Designing a minibinder against a nuclear transport factor 2 family protein

A methionine on one of the target's helices sits in the middle of this binding site, with hydrophobic neighbours close by and charged residues around the rim. The target is a nuclear transport factor 2 family protein from Alphaproteobacteria, and the binder is an 80-residue helical minibinder. Nobody has measured binding here: every structure and outcome is a computed prediction.

Target sequence: MAANAEAFIQTILGMVKNRDYAGIPDIIAPGAVLHTPRHFKPITDIRHFAAVLLMVPQVIEGFHYSRTWAQGDTALMEFKGTIDGKLIHGLDIFVLDDDNRASELTVFLRPTSAHAILGEAEDKLILAELARRKAGTPPTQSE

Starting binder: SDERKEALKEAFETFLEEADEAEEEAKKKGDSQDADILRQMKKIGKSYYEMIDGGTEEDDDGAADILVLLILALRRIARR

A model of the two together, with the target as the first chain:
Amino acid sequence: MAANAEAFIQTILGMVKNRDYAGIPDIIAPGAVLHTPRHFKPITDIRHFAAVLLMVPQVIEGFHYSRTWAQGDTALMEFKGTIDGKLIHGLDIFVLDDDNRASELTVFLRPTSAHAILGEAEDKLILAELARRKAGTPPTQSE
Amino acid sequence: SDERKEALKEAFETFLEEADEAEEEAKKKGDSQDADILRQMKKIGKSYYEMIDGGTEEDDDGAADILVLLILALRRIARR
């Protein structure tokens, strides 16, 4: 059976609209790879791929797919939103297998400041703060 | 390093405890969508937590990246 990128797009759009992500494992191909916007080395851990699809829409305020295009086995899904009032603007390019599952996702992101917001420096600061809080310092309620 | 692995394990434990509380709160309010998302986040967190001791430095980097996403997503869901 041939890939149908239009149908794949509608599935993803439905997940976001309905806030129903239970189907994510069903749309990721065995052996799928994820290319992130900050690192050259692809991610081959399917759990990581699934986690990104689940969690990025939760992290980005006002997350929505702004424009989409489908051709053959390829789906382009532009997205927008904000984190702390700063623009997050990106493009997901999915390549589909014959069972209409993503065998590849490449994520592009602009502007340059969006990379820093979602980058390693911010995640390392949050991880360090949580470790410090676990070590006996109570979390503040304003966080 | 062993110190980094200890910090990662503690951070995942904290996330799992807070996600448990958030999931119970969502169920109490009847927010089945939030509860389902939180349940899926807990499965992800537990999967990475259980692998930390046996992981390479590269595996630990991946776990740290996922943990950041989990924490940020949890905070946003809890604010709703």

That methionine is Met55. At the start, Ile66, Leu69, Leu70 and Ala73 of binder helix 3 gather around it, while helix 2 runs from the target's Arg19 to its Arg47 and His48. Each variant is built on, and compared with, the best design so far.

Variant 1. The model says Q40M+D65S strengthens the interface. Binder Gln40 only grazes target Tyr21, Ala22 and Leu54, whereas methionine settles against this hydrophobic patch. Binder Asp65 lies near target Asp123, and serine removes that pairing of like charges. Either change could explain the gain, and both are carried forward.

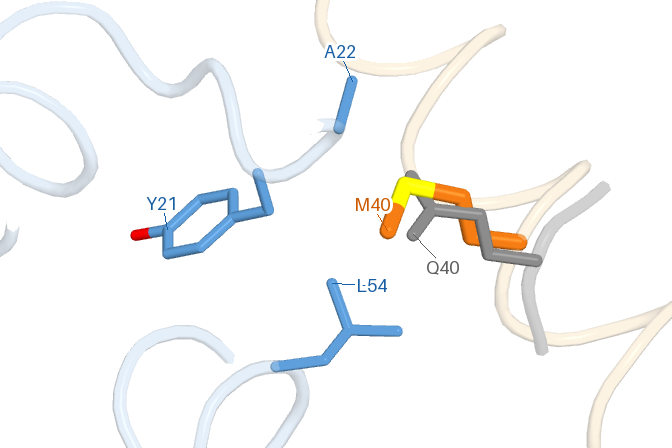
Q40M beside target Tyr21, Ala22 and Leu54, with the old side chain gray, the new one orange and target residues blue. These views use one predicted model apiece and draw its polar contacts as dashes; the text goes by what most predictions agree on, which may be fewer bonds.

Variant 2. If Y48I+L69M were made, binding would probably be severely compromised. Binder Tyr48 hydrogen-bonds to target Asp45 and the His48 backbone, and lies against Arg47. Isoleucine keeps only a contact with His48. Binder Met69 still meets target Met55 and adds Val56, so the lost tyrosine contacts are the more visible cost, though either change may contribute. Neither is kept.

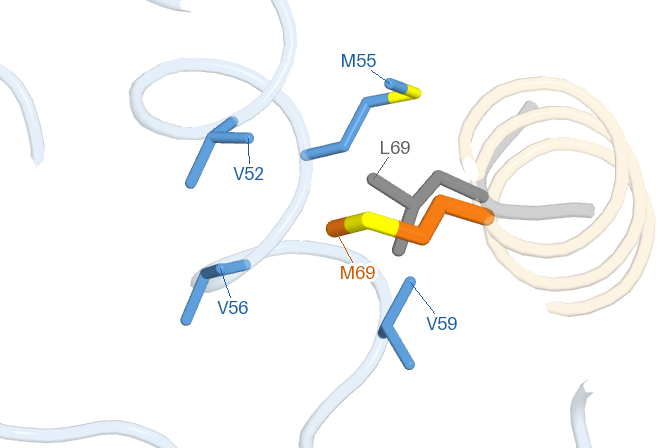
L69M with target Val52, Met55, Val56 and Val59.

Variant 3. In this model, Q33L+Y48W appears to leave the binder worse at binding. Leucine cannot make binder Gln33's hydrogen bonds to target Arg19 and the Asn18 backbone. Tryptophan, though aromatic, touches target His48 without reproducing the tyrosine's hydrogen bonds or its packing on Arg47. Both changes are dropped.

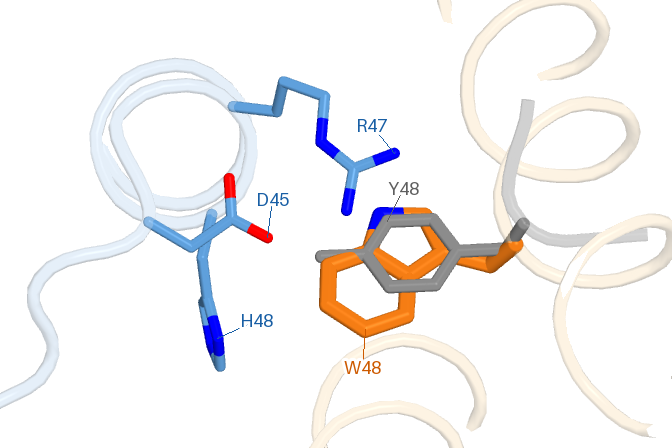
Y48W with target Asp45, Arg47 and His48.

Variant 4. The model says D34P+R76L greatly weakens the interface, and it finds no reliable placement for the binder. Binder Asp34 had formed a salt bridge with target Arg19, and binder Arg76 with target Glu61. Neither replacement is charged, and proline may also disturb helix 2. The pair is discarded.

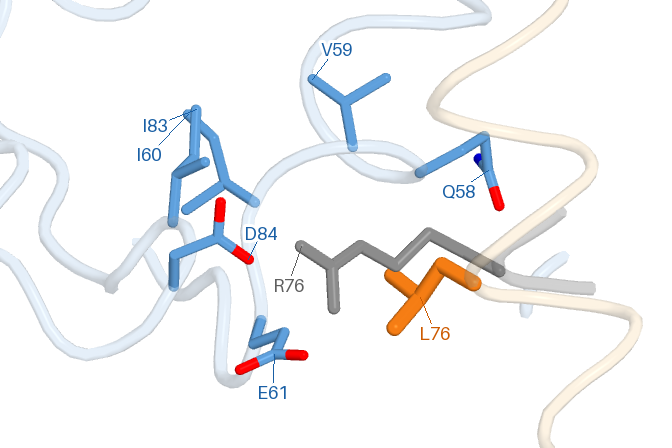
R76L near target Gln58, Val59, Glu61 and Asp84.

Variant 5. With I66V+V68R, binding would probably be improved. The smaller Val66 stays against target His48 and trades Met55 for Ala51. Binder Val68 had rested on target Glu122 and Ile126; arginine instead hydrogen-bonds to the Ile117 backbone and lies along Ala121. Binder Ser65 also gains contact with target Glu120. Credit cannot be divided between the changes, and both join the best design so far.

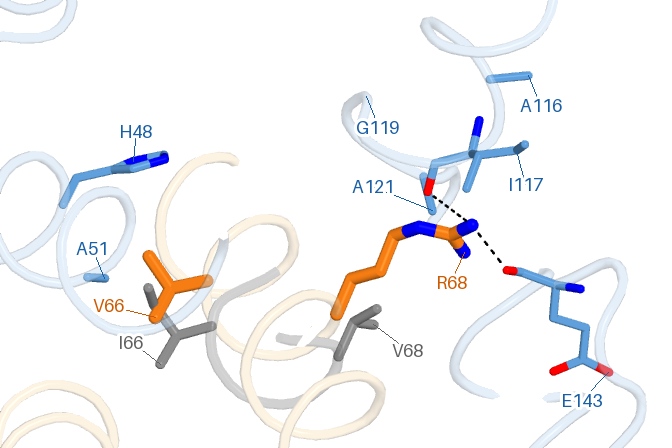
V68R and I66V with target His48, Ala51, Ile117 and Ala121.

Variant 6. In this model, E6D+D31K seems to make the binder no better or worse at binding. Neither position touches the target steadily, before or after, which probably explains why even a charge reversal is tolerated. The changes are not kept.

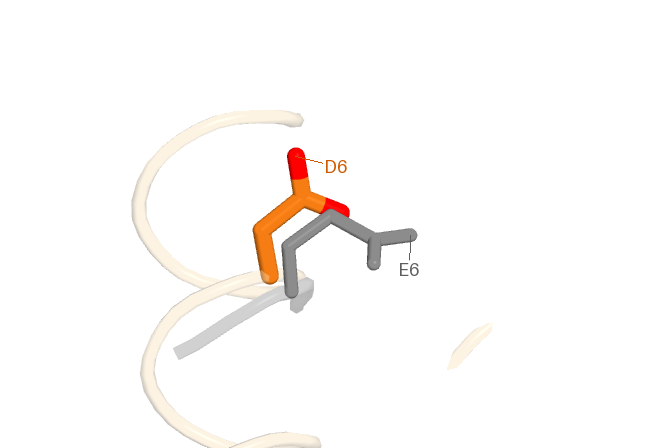
E6D, with no target residue close enough to draw.

Variant 7. The model says A11L+D34L weakens the interface. Leucine reaches target Glu129, where binder Ala11 only brushed Ile126, but Leu34 cannot pair with target Arg19. Binder Asp31 picks up that arginine, apparently without making up the loss, and binder Glu58 loses its salt bridge to target Lys41. Both changes are set aside.

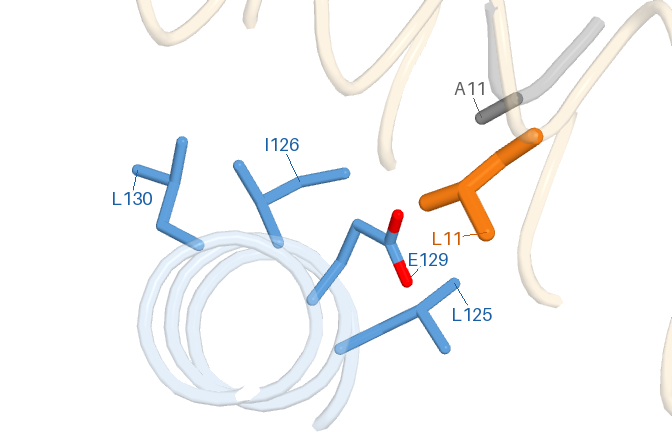
A11L with target Leu125, Ile126, Glu129 and Leu130.

Variant 8. If D34V+I71T were made, binding would probably be compromised. Binder position 71 has no steady target contact as either residue, while Val34 gives up the salt bridge and hardly reaches target Arg19. The lost charge pair is the likelier cause, in line with the other replacements of Asp34. Neither change stays.

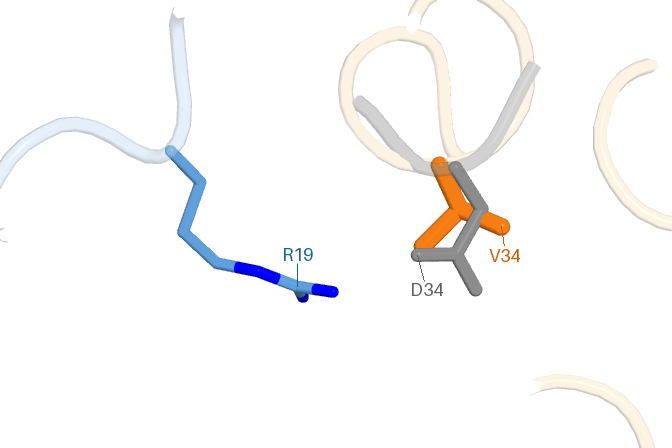
D34V beside target Arg19.

Variant 9. In this model, E18K+R79V appears to leave binding about as it was. Both binder positions lack lasting target contacts, whichever side chain they carry. Small gains elsewhere, including binder Asp31 pairing with target Arg19, bring no clear benefit, and the changes are not adopted.

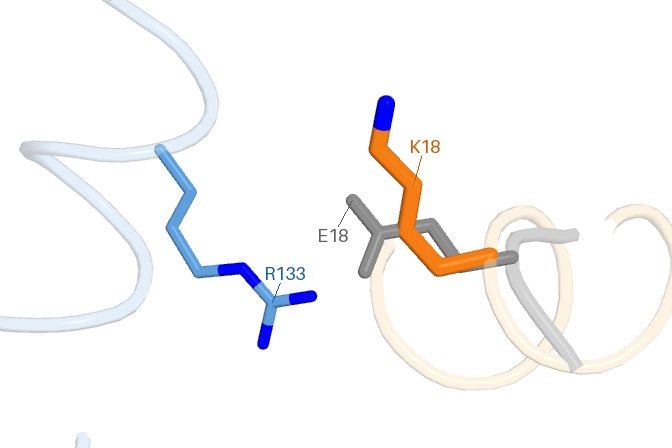
E18K with target Arg133.

Variant 10. The model says I44V+L69G weakens the interface sharply. Binder Val44 keeps the isoleucine's contact with target Ala51, but Gly69 has no side chain to cover target Met55, and binder Met41 loses that residue too. Glycine probably leaves a cavity and may loosen the helix. Both changes are dropped.

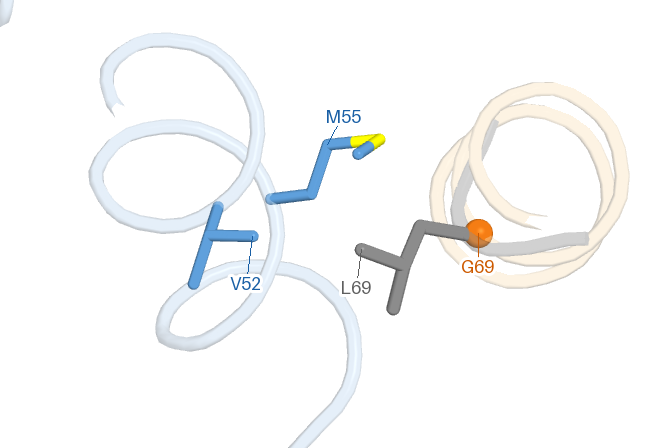
L69G with target Val52 and Met55.

Variant 11. With Y48F+R68V, binding would probably be little affected. Phenylalanine loses the tyrosine's hydrogen bonds but keeps a ring against target Arg47 and His48. Binder Val68 exchanges the arginine's hydrogen bond for packing on target Ala121, Glu122 and Leu125. Unless the changes offset each other, these hydrogen bonds are dispensable, and the ring's fit may matter more at position 48. The best design so far retains Tyr48 and Arg68.

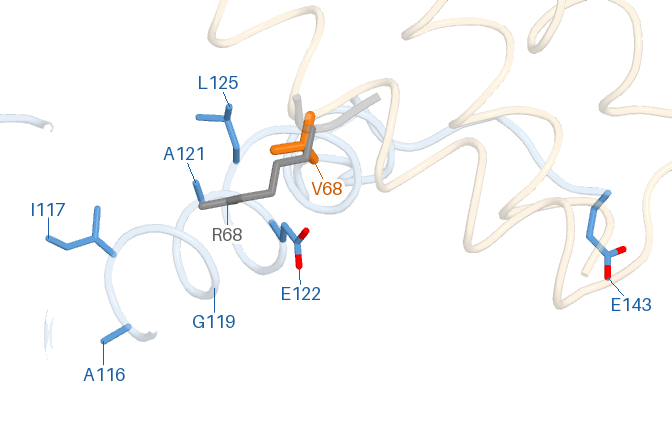
R68V with target Ile117, Ala121, Glu122 and Leu125.

Variant 12. In this model, Y48Q+A73L appears to leave the binder far worse at binding, with no dependable bound arrangement. Glutamine removes the ring from binder position 48. Binder Ala73 had sat directly against target Met55, where leucine may not fit. Either could be responsible, and neither is kept.

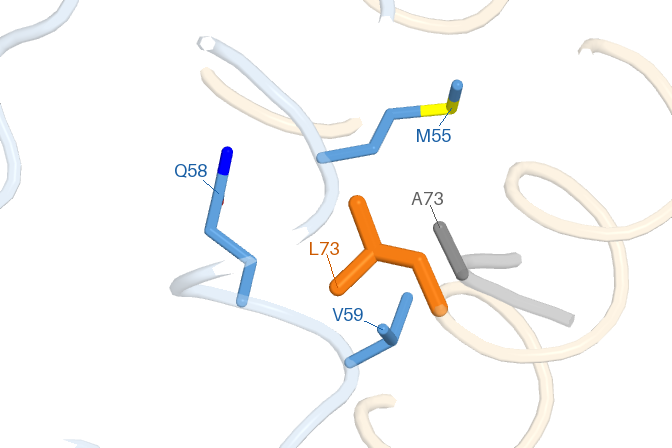
A73L near target Met55, Gln58 and Val59.

Variant 13. The model says Q33D+S47Q weakens the interface. Binder Asp33 touches target Arg19 without forming a salt bridge, and lacks the amide that donated a hydrogen bond to the Asn18 backbone. Binder Ser47 hydrogen-bonds with target Arg47, which the longer glutamine only skims. Polarity alone seems insufficient without the matching geometry, and both changes are discarded.

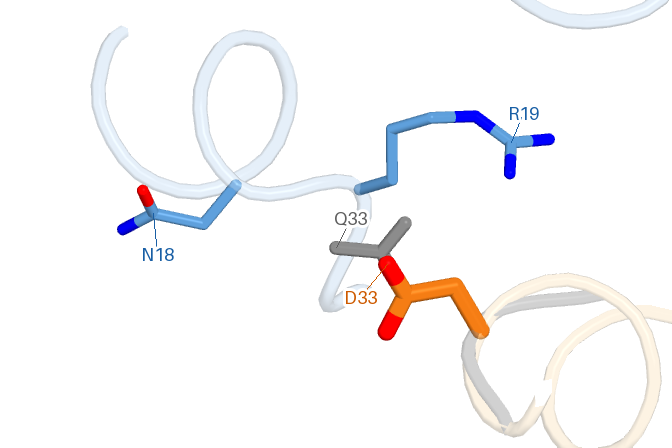
Q33D with target Asn18 and Arg19.

Variant 14. If Y48R+R75M were made, binding would probably suffer badly. Binder Arg48 forms a salt bridge with target Asp45, but the ring's packing disappears, as do binder Ser47's hydrogen bonds to target Arg47. Binder position 75 goes from grazing target Glu129 to resting on Arg133. A new salt bridge seems a poor exchange for the ring, and the pair is dropped.

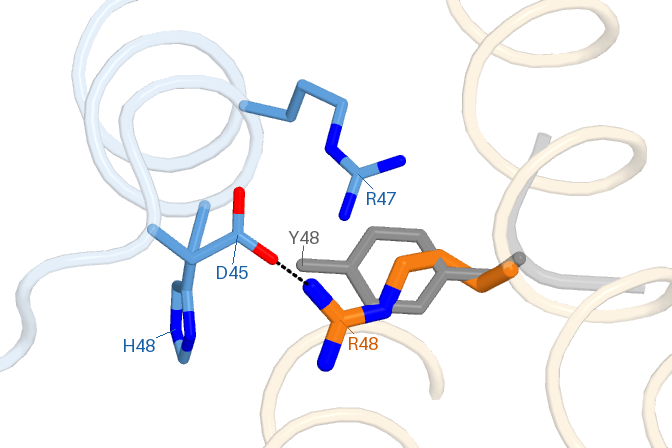
Y48R with target Asp45, Arg47 and His48.

Variant 15. In this model, A11R+E18D appears to make little difference to binding. Binder Arg11 reaches target Glu122 with a salt bridge that alanine could not make, while position 18 remains out of contact. An exposed charge pair may add little because water competes for both partners. Neither change is adopted.

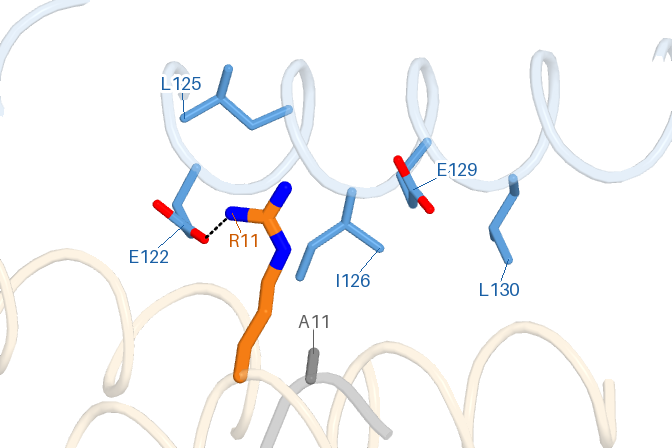
A11R with target Glu122, Leu125, Ile126 and Glu129.

Variant 16. The model says L72W+R75H leaves the interface about as strong as before. Tryptophan keeps binder Leu72's contact with target Val59 and extends to Ile83, Ile117 and Leu118. Binder His75 hydrogen-bonds to target Glu129 and Arg133, where arginine had little contact. There is evidently room here, but the contacts do not explain the lack of gain. The best design so far stands.

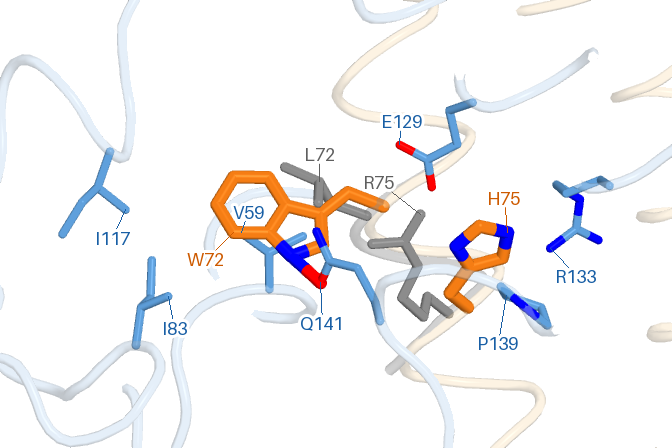
L72W and R75H with target Val59, Ile83, Ile117, Glu129 and Arg133.

Variant 17. With M41E+L72D, binding would probably be gravely compromised; the model cannot place the binder with confidence. Binder Met41 and Leu72 had covered target Met55 and Val59, respectively. Burying acids against these nonpolar side chains would strip away water without supplying a partner charge, a plausible cause. Both changes are dropped.

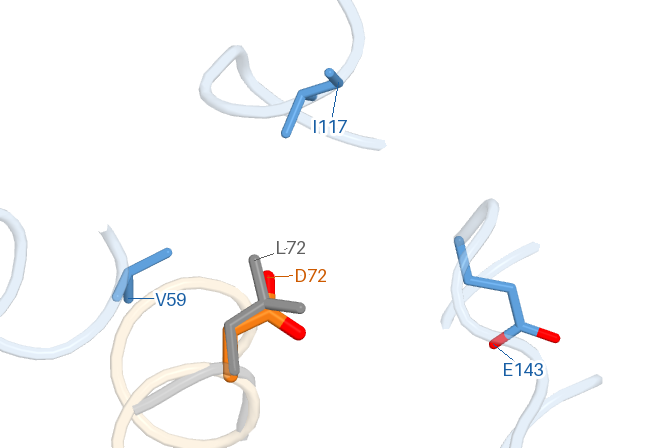
L72D laid onto the earlier design's pose, with target Val59, Ile117 and Glu143.

Variant 18. In this model, L69H+L70M appears to leave the binder much worse at binding. Both new side chains still touch target Met55, and His69 adds a hydrogen bond to the target's Leu118 backbone, though binder Tyr48 loses its bond to target Asp45. The contacts hardly explain so large a drop; a polar ring may suit this nonpolar spot poorly. Neither change is kept.

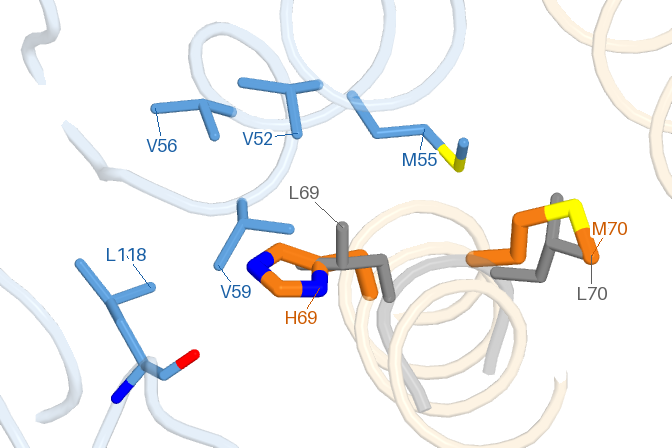
L69H and L70M with target Val52, Met55, Val56, Val59 and Leu118.

Variant 19. The model says G62Y+L69Y greatly weakens the interface. Binder Tyr62 reaches target Ile43, where glycine only brushed His48. Tyr69 meets target Met55 and hydrogen-bonds to the Leu118 backbone, but binder Met41 loses target Met55 and binder Val66 loses target Ala51. The added bulk may displace neighbours, and the changes are discarded. Every replacement of Leu69, always with a second change, accompanies a large predicted loss, suggesting that leucine's particular shape matters.

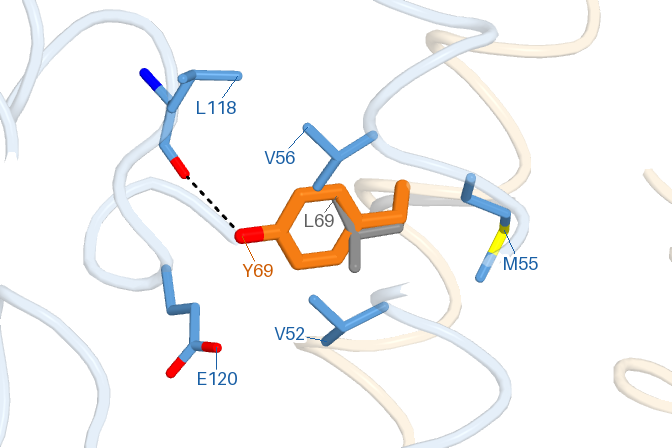
L69Y with target Val52, Met55, Val56, Leu118 and Glu120.

The best design overall is variant 5, carrying Q40M+D65S+I66V+V68R. It is predicted to bind better than the starting design, and its interface is modelled with confidence.

Final binder: SDERKEALKEAFETFLEEADEAEEEAKKKGDSQDADILRMMKKIGKSYYEMIDGGTEEDDDGAASVLRLLILALRRIARR

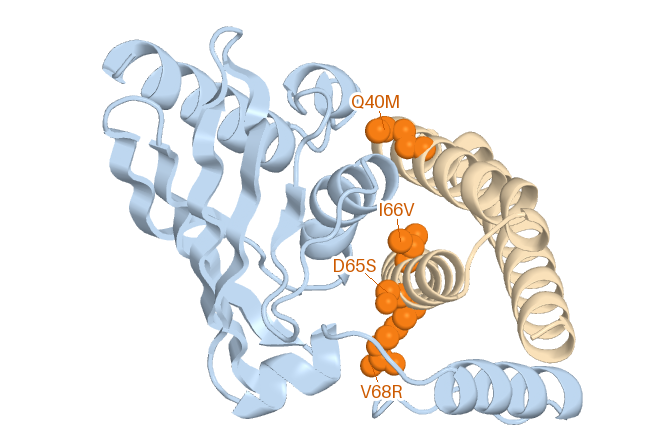
The final complex, with the target pale blue, the binder pale orange and side chains that differ from the start as orange spheres.

What does this target want? Since all changes come in pairs, conclusions about single positions are inferences. The predictions favor a closely fitted hydrophobic centre: binder Met41, Leu69, Leu70 and a small Ala73 against target Met55, leucine or tryptophan at 72 against target Val59, and Met40 on the target's Tyr21 patch. At binder position 48, they favor tyrosine or phenylalanine lying against target Arg47 and His48.

Around the rim, they favor keeping binder Asp34 paired with target Arg19, Gln33 bonded to the target's Asn18 backbone, Ser47 against target Arg47 and, more tentatively, Arg76 paired with target Glu61. A neutral Ser65 and a compact Val66 belong to the favored design, while position 68 appears to accept arginine or valine.

The predictions weigh against replacing binder Leu69, removing the acid at 34, losing the ring's fit at 48, or burying charge in the centre. They offer little reward for extra contacts at the edge when the centre is already well packed.